# Antibody Fv variants against plastocyanin

The starting design was an antibody Fv modelled against plastocyanin from Hyphomicrobiales, where it rested mainly on loops.

Target: MSVLPRLCLAAGLSLMGTAASAATIEVTIEQLTFKPAVVTARPGDTILWRNKDVMDHTATSKGNFDVVIPSGKSGSTVVKNSGSFDYDCRYHPNMKGRIEVGR

Starting design: VH: EVQLVQSGAEVKKPGESLKISCKGSGYTFTDYYIGWVRQMPGKGLEWMGDISPRYDITYYSEKFKVQVTISADKSISTAYLQWSSLKASDTAMYYCARAKLTSGAYYDYWGQGTLVTVSS VL: DIVMTQTPLSLSVTPGQPASISCRSSQSLLSDNGNILLHWYLQKPGQSPQLLIYEASNRAEGVPDRFSGSGSGTDFTLKISRVEAEDVGVYYCMQAIQFPLTFGQGTKVEIK

A model of the two together, with the target as the first chain:
């Protein structure tokens, strides 16, 4: 499979001239928390949640996405529009995150 | 009412295979993980592993990972624990229990237990 | 693995008197989100375990209010305000913050 940068956020300056190759931004779910809670992305990027908890979670932004992530597994979504998207887990409403999608 | 009904007691010899069952009823089977817990004679409880029947994902304690296979058939609401080659040290009571893994991973209902005796 | 240590391992109680059981974990069971992933079970003689307290302090359905749980972090307590004959058995704590799930050794409660 294609090698995607692990931390596209850290390399966000790296070469603005790079083709519009999509980045994958990882969010770990651990101890009923999204880590990091806030991520920055660009349209076309993939957000990948990795669930390290013993229970199932979701990443849900009403009207935007609803990703189910079973215990020990991953789930993802492609962000399409710029903006700020708050999300939470439907099962645990105090688990909150945000995706800030630039242009 | 919620019930987990396990298969009956087993008497086996070392080296034999065995598959025991846990049938759930009175609830949506795929909303819960089924866990297996061992209790050796006179001893405490040991977690062996869990299965999610909805996703067919199994989680093992490292102690038991190569010794047993945990599986489920969601079409008949049944989970299984099986050995390919029993040892005398497998003599124990085996419980199944359910946990709603969206809610803090606690076992709210338990099966009646299956006593497995392995002796020469 | 998270080690769960119960004290005492055995407890003899006069009927009607209180009992207290301690459970200590080798790592915090308080999640970053504030949930406490510690549960208590009772195994009565000859029976399967049954859920008693979930998430440190919540009584399971049908559990009498003489049972209460408390604690945070690594130190947890189960209290029985007035022990009755039907309360005899082995009490287990279990952590569920991470795999593998682990139990304490058990505390046997008897009537003297």
């Amino acid at each position: 499979m294609s090698v995607l940068p692990r931390l596209c956020l850290a390399a966000g300056l790296s070469l603005m001239g790079t083709a519009a190759s999509a980045a994958t931004i990882e969010v770990t779910i651990e101890q009923l928390t999204f880590k990091p809670a806030v991520v920055t992305a660009r349209p076309g990027d993939t957000i990948l949640w990795r669930n390290k908890d013993v229970m199932d979670h979701t990443a849900t932004s009403k009207g935007n996405f609803d990703v189910v992530i079973p215990s020990g597994k991953s789930g993802s979504t492609v962000v399409k529009n710029s903006g700020s998207f708050d999300y939470d887990c439907r099962y645990h409403p105090n688990m909150k995150g945000r995706i800030e999608v630039g242009r | 009412e919620v019930q987990l009904v396990q298969s009956g007691a087993e008497v086996k010899k070392p080296g034999e295979s065995l598959k025991i069952s846990c049938k759930g009823s009175g609830y949506t089977f795929t909303d819960y993980y089924i866990g297996w817990v061992r209790q050796m004679p006179g001893k405490g409880l040991e977690w062996m592993g869990d299965i999610s029947p909805r996703y067919d994902i199994t989680y093992y304690s490292e102690k038991f990972k190569v010794q047993v296979t945990i599986s489920a058939d969601k079409s008949i609401s049944t989970a299984y624990l099986q050995w390919s080659s029993l040892k005398a040290s497998d003599t124990a009571m085996y419980y199944c229990a359910r946990a709603k893994l969206t809610s803090g991973a606690y076992y709210d209902y338990w099966g009646q237990g299956t006593l497995v005796t392995v002796s020469s | 693995d998270i080690v769960m240590t119960q004290t005492p391992l055995s407890l003899s109680v006069t009927p009607g008197q209180p009992a207290s059981i301690s459970c200590r974990s080798s790592q915090s069971l308080l999640s970053d989100n504030g949930n406490i992933l510690l549960h208590w079970y009772l195994q009565k003689p000859g029976q399967s375990p049954q859920l008693l307290i979930y998430e440190a302090s919540n009584r399971a359905e049908g559990v009498p209010d003489r049972f209460s749980g408390s604690g945070s972090g690594t130190d947890f307590t189960l209290k029985i305000s007035r022990v009755e004959a039907e309360d005899v058995g082995v009490y287990y704590c279990m952590q569920a913050i991470q795999f593998p799930l682990t139990f304490g050794q058990g505390t046997k409660v008897e009537i003297k």

Numbering is sequential along each chain. Binder residues are labelled heavy or light, and the rest are the target's. The heavy chain met D56, P70, S71, K73, Y91 and H92, while the light chain covered Q31, L32, K35 and V54. All structures and binding outcomes are computed predictions, with no measurements behind them.

## 1. Light 35

The first mutant swapped N to I at light position 35, which had rested against L32. This was predicted to be helpful and became the working design. Isoleucine only grazed L32, so contacts did not explain the gain, though a nonpolar neighbour may suit that leucine.

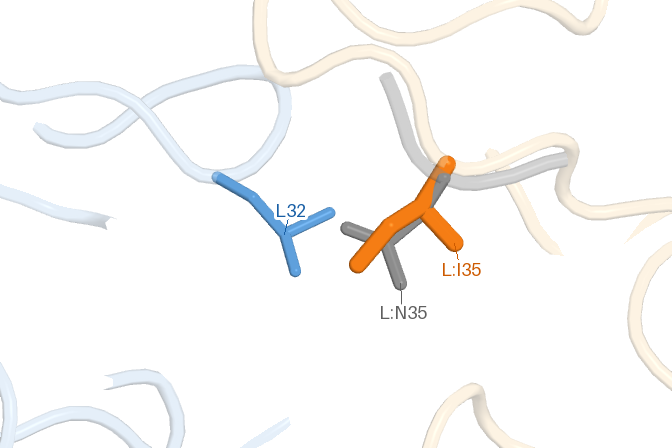
N to I at light 35, with the old side chain gray, the new one orange and target L32 blue. Throughout, dashed lines are the polar contacts of just the one model drawn; the description keeps to bonds found in a majority of the models.

## 2. Heavy 59; light 35, 97, 99

Y to Q at heavy 59 accompanied I to F at light 35, I to Y at light 97 and F to E at light 99. The old residues touched S71, L32, Q31 and V54, respectively. The set was predicted to be very harmful. No reliable pose emerged, leaving the cause unresolved.

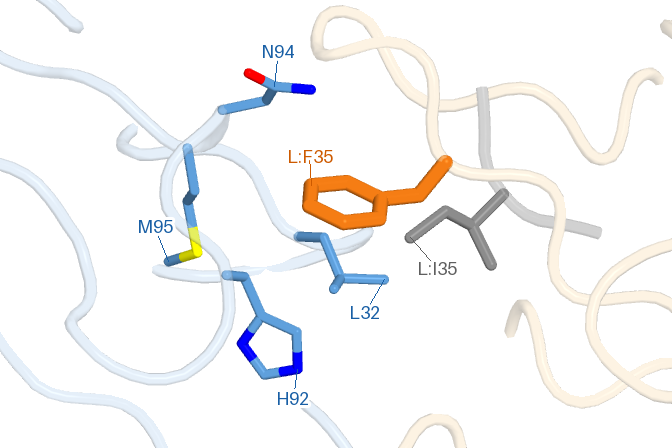
I to F at light 35, with target L32, H92, N94 and M95.

## 3. Heavy 101, 104; light 99

The swaps were L to P at heavy 101, backbone-bonded to D56; G to T at heavy 104, which grazed M55; and F to R at light 99, which lay against V54. Predicted to be helpful, all three entered the working design. Proline kept the backbone hydrogen bond and pressed against D56, threonine made no lasting contact, and arginine retained V54 while hydrogen-bonding to S71. Heavy S103 also gained a backbone bond to H92. A stiffer loop and the new bonds may both have contributed.

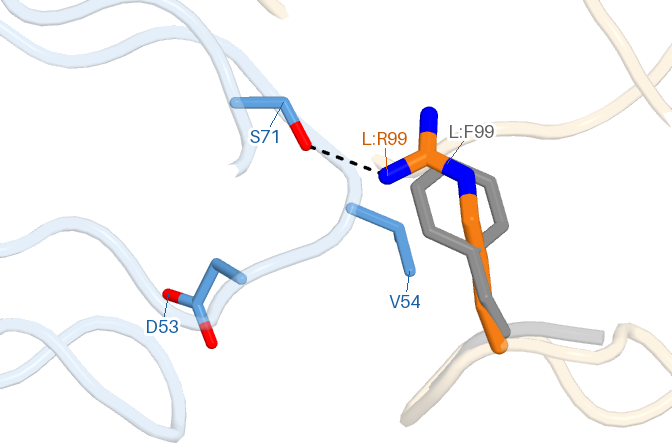
F to R at light 99, with target D53, V54 and S71.

## 4. Heavy 102

T to D at heavy 102 replaced a residue that touched Y91 and bonded through its backbone to H92. The swap was predicted to be harmless but no improvement, and was dropped. Aspartate kept Y91 while the loop lost its H92 bonds, suggesting those were dispensable here.

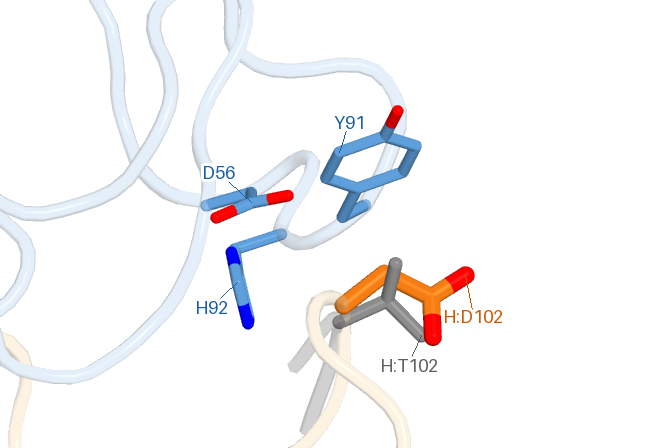
T to D at heavy 102, with target D56, Y91 and H92.

## 5. Heavy 105

A to M at heavy 105 lengthened a side chain that had scarcely reached V54. The working design adopted this swap, which was predicted to be helpful. Methionine settled against V54 and M55, probably covering nonpolar surface beyond alanine's reach.

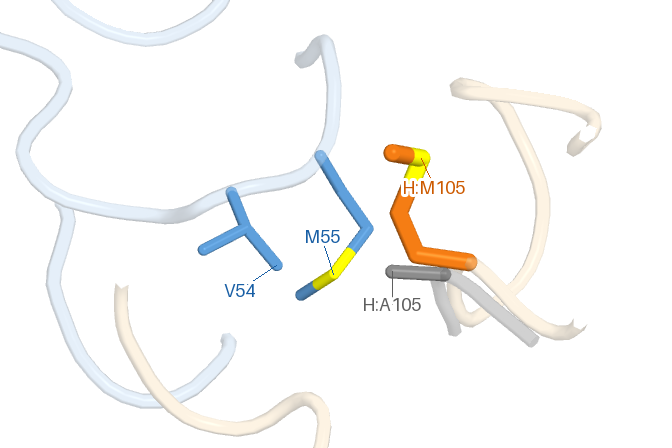
A to M at heavy 105, with target V54 and M55.

## 6. Light 96

This mutant swapped A to V at light 96, which brushed V54 and M55. The prediction was neutral, and alanine stayed. Valine merely grazed V54, apparently adding little.

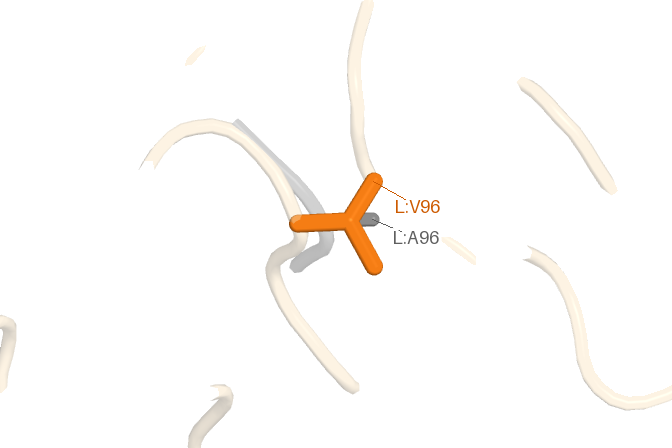
A to V at light 96, with no target residue close enough to draw.

## 7. Light 33

N to G at light 33 removed a side chain that touched L32 and hydrogen-bonded to its backbone. Although predicted to be harmless, it offered no gain and was not kept. Glycine retained only the backbone bond with Q31, suggesting the side chain mattered little.

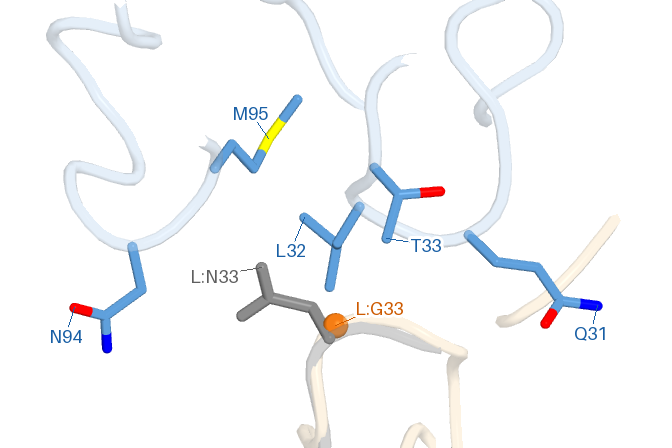
N to G at light 33, with target Q31, L32, T33, N94 and M95.

## 8. Heavy 57

I to Y at heavy 57 enlarged a residue lying against K73. Predicted binding was essentially unchanged, so the working design stood. Tyrosine reached both P70 and K73, but the extra contact brought no evident benefit.

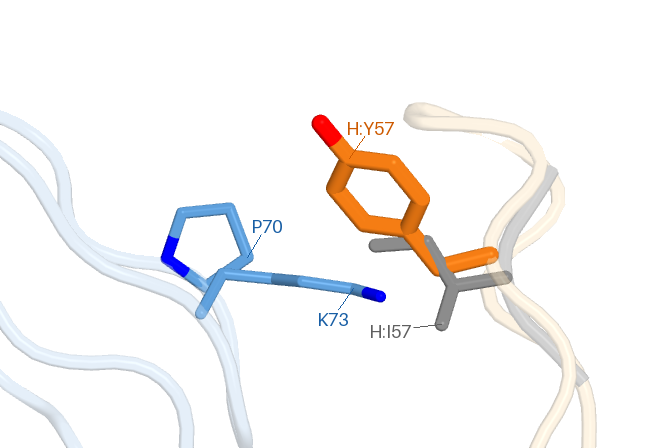
I to Y at heavy 57, with target P70 and K73.

## 9. Heavy 55, 57; light 32, 37

Y to F at heavy 55 and I to K at heavy 57 joined D to H at light 32 and L to F at light 37. The originals respectively touched P70, touched K73, held Q31 and K35, and grazed L32. Together the swaps were predicted to be strongly harmful. Packing expanded, but a hydrogen bond replaced the K35 salt bridge and the new lysine lay against K73. Poorer charge matching may have been responsible.

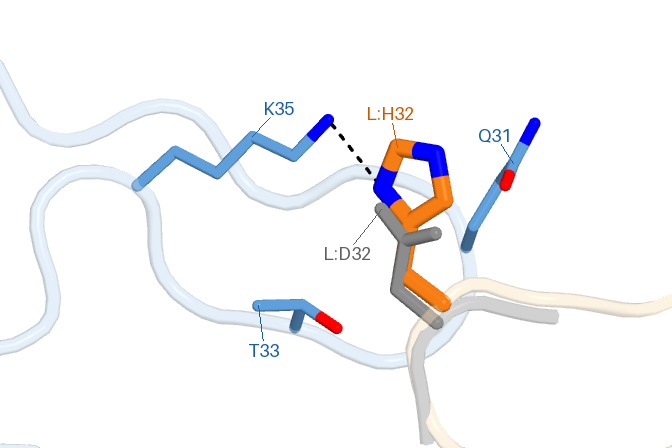
D to H at light 32, with target Q31, T33 and K35.

## 10. Heavy 33, 101; light 35

Y to W at heavy 33 and P to S at heavy 101 altered partners of D56, while I to V at light 35 shortened a partner of L32. This mutant was predicted to be harmful. Serine added a D56 hydrogen bond, but tryptophan touched only S71 and valine scarcely reached L32. Looser packing or a more flexible loop could explain the decline.

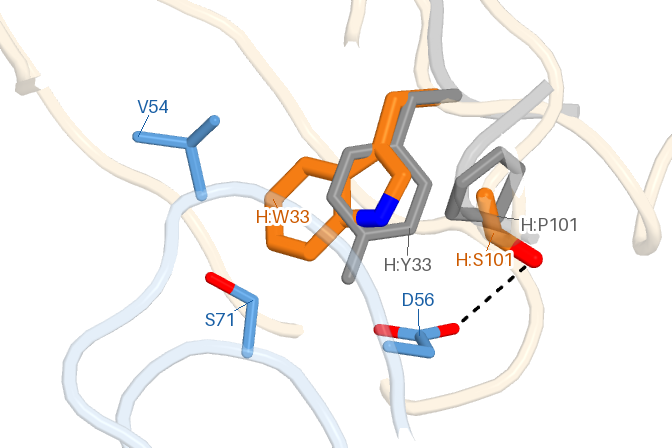
P to S at heavy 101 and Y to W at heavy 33, with target V54, D56 and S71.

## 11. Heavy 33, 55, 57, 102

The heavy chain received Y to K at 33, Y to F at 55, I to D at 57 and T to D at 102. These sites had contacted D56 and S71, P70, K73, and Y91 and H92. The predicted effect was very harmful. Lysine formed a salt bridge with D56 and most contacts survived, although light I35 slipped from L32. The contacts did not account for so large a loss.

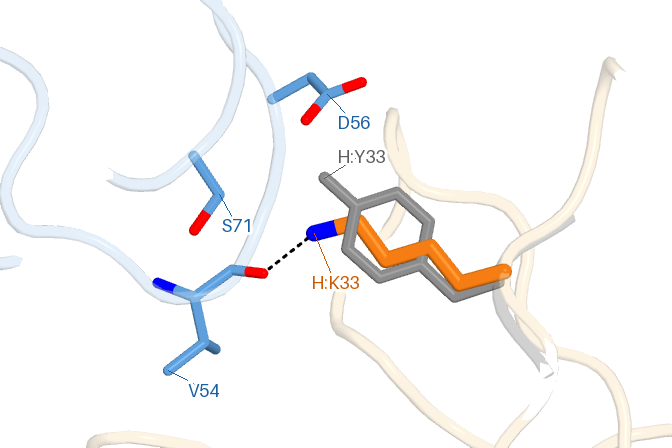
Y to K at heavy 33, with target V54, D56 and S71.

## 12. Heavy 55; light 33, 99

Y to V at heavy 55, N to I at light 33 and R to D at light 99 replaced partners of P70, L32, and V54 and S71. The combination was predicted to be severely harmful and could not be placed reliably. Putting an acid near D53 was one possible cause.

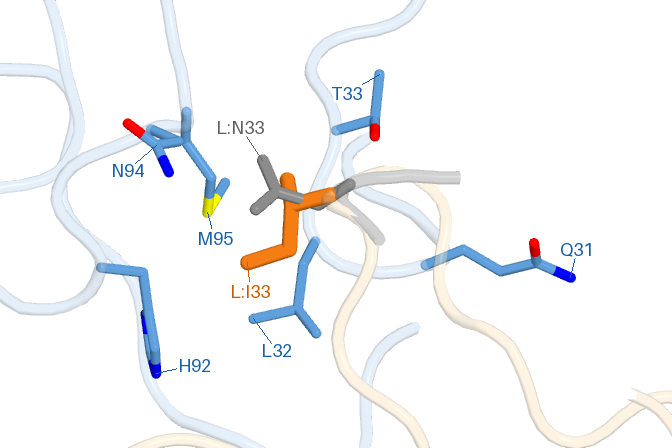
N to I at light 33, overlaid on the earlier design's pose, with target Q31, L32, T33, H92, N94 and M95.

## 13. Heavy 55, 59, 102; light 31

This mutant combined Y to F at heavy 55, Y to R at heavy 59, T to R at heavy 102 and S to G at light 31. Their partners had been P70, S71, Y91 and H92, and Q31. It was predicted to be highly harmful. Heavy R59 reached G72, but heavy R102 lost the H92 bond and the light chain's hold on Q31 and L32 loosened, which may have outweighed the additions.

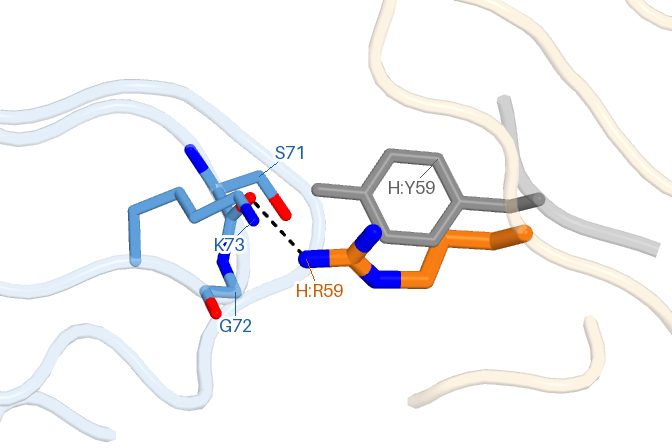
Y to R at heavy 59, with target S71, G72 and K73.

## 14. Light 99

R to I at light 99 replaced the residue spanning V54 and S71. This swap alone was predicted to be very harmful. Isoleucine kept V54 but lost the S71 hydrogen bond, implying that arginine's polar tip, and perhaps its charge, mattered.

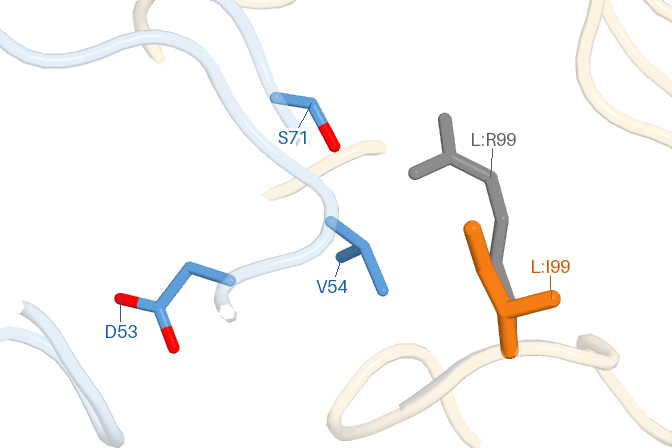
R to I at light 99, with target D53, V54 and S71.

## 15. Heavy 57, 101, 102; light 37

I to D at heavy 57, P to N at heavy 101 and T to P at heavy 102 accompanied L to F at light 37. The old residues met K73, D56, Y91 and H92, and, faintly, L32. Predicted to be strongly harmful, the mutant gave no dependable pose. Shifting the proline might have distorted the loop.

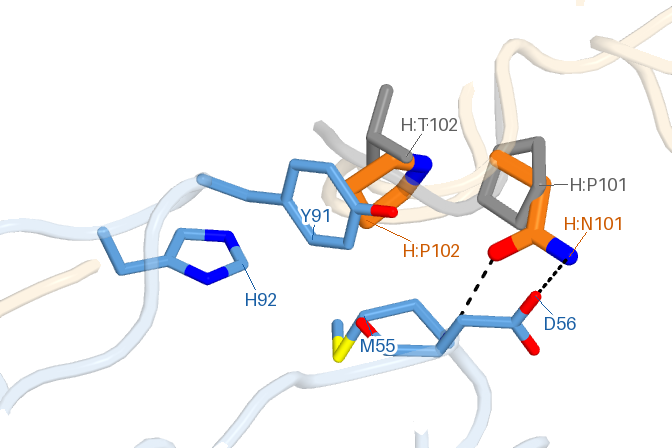
T to P at heavy 102 and P to N at heavy 101, with target M55, D56, Y91 and H92.

## 16. Heavy 33, 57; light 31, 96

Y to R at heavy 33 and I to N at heavy 57 joined S to T at light 31 and A to T at light 96. The originals contacted D56 and S71, K73, Q31, and, faintly, V54 and M55. The set was predicted to be helpful and became the working design. Asparagine kept K73 and bonded to the S71 backbone, while light R99 gained a bond to the V54 backbone. Heavy R33 had no stable contact, and both threonines preserved the earlier contacts. The added bonds may have helped, but no swap was isolated.

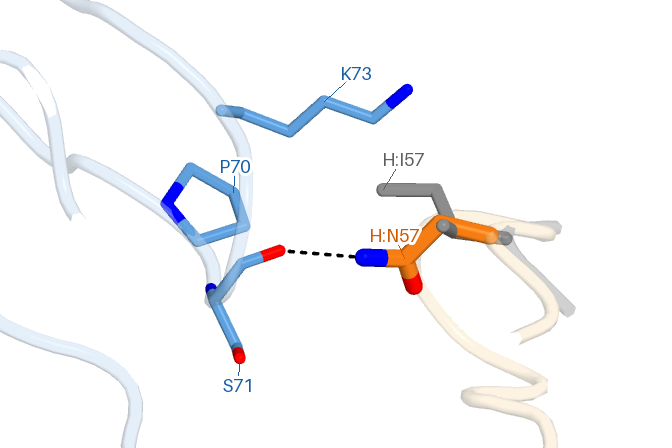
I to N at heavy 57, with target P70, S71 and K73.

## 17. Heavy 101

P to N at heavy 101 replaced a residue that lay against D56 and bonded to its backbone. The swap was predicted to be very harmful. Asparagine only skimmed D56, and light-chain contacts with L32 and N94 were lost. Proline's ring probably helped position the loop, although leucine and serine had also allowed the backbone bond.

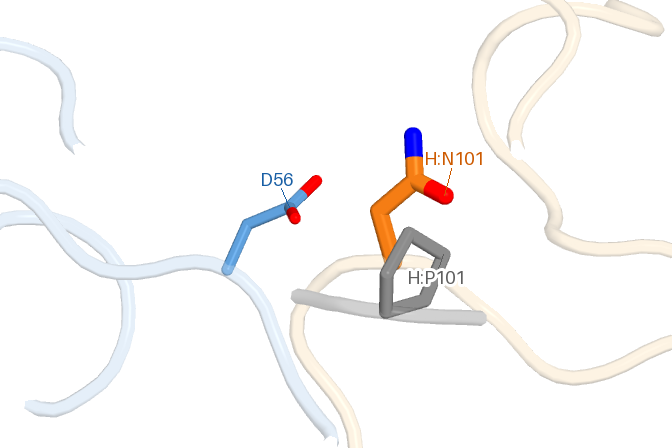
P to N at heavy 101, with target D56.

## 18. Heavy 103

S to T at heavy 103 altered a residue whose backbone bonded to H92. Predicted to be harmless but without benefit, it was left out. The bond persisted, presumably because it did not involve the side chain.

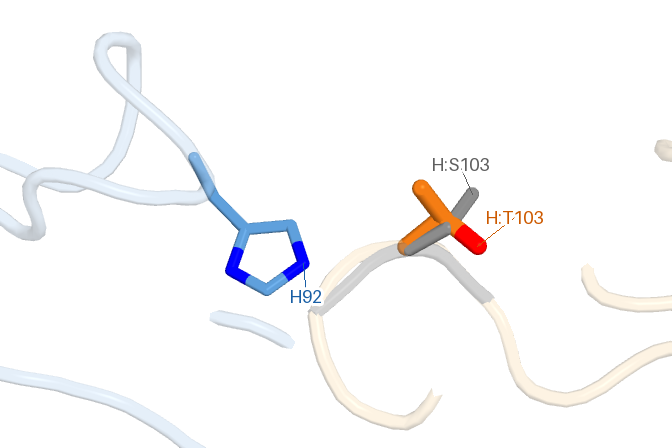
S to T at heavy 103, with target H92.

## Final design and target preferences

Mutant 16, which also carried the swaps from mutants 1, 3 and 5, ranked best. Its interface was confidently modelled, and it was predicted to bind far better than the start.

Final design: VH: EVQLVQSGAEVKKPGESLKISCKGSGYTFTDYRIGWVRQMPGKGLEWMGDISPRYDNTYYSEKFKVQVTISADKSISTAYLQWSSLKASDTAMYYCARAKPTSTMYYDYWGQGTLVTVSS VL: DIVMTQTPLSLSVTPGQPASISCRSSQSLLTDNGIILLHWYLQKPGQSPQLLIYEASNRAEGVPDRFSGSGSGTDFTLKISRVEAEDVGVYYCMQTIQRPLTFGQGTKVEIK

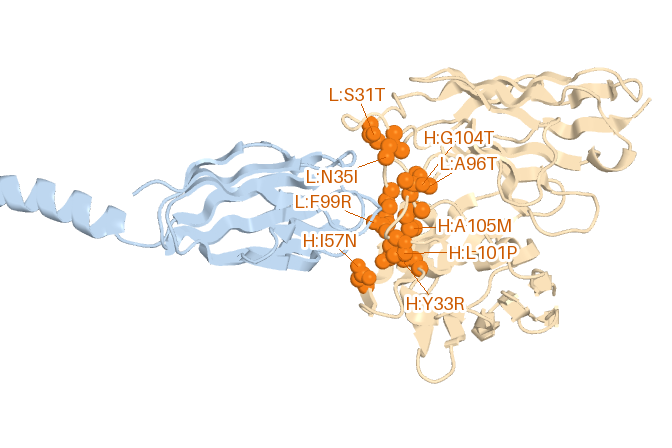
The final complex, with the target pale blue, the binder pale orange and side chains differing from the start as orange spheres.

The predictions most clearly favored proline at heavy 101 against D56, a long nonpolar side chain at heavy 105 over V54 and M55, and arginine at light 99 spanning V54 and S71. Isoleucine also suited light 35 beside L32. Weaker evidence, from combined swaps, supported an acid at light 32 facing K35, asparagine at heavy 57, and tyrosines at heavy 55 and 59 along P70 and S71.

Heavy 102 and 103 and light 33 and 96 tolerated the single swaps tried. The predictions argued against isoleucine at light 99, asparagine at heavy 101 and, less certainly, an acid at light 99. Extra contact alone was not enough to improve predicted binding.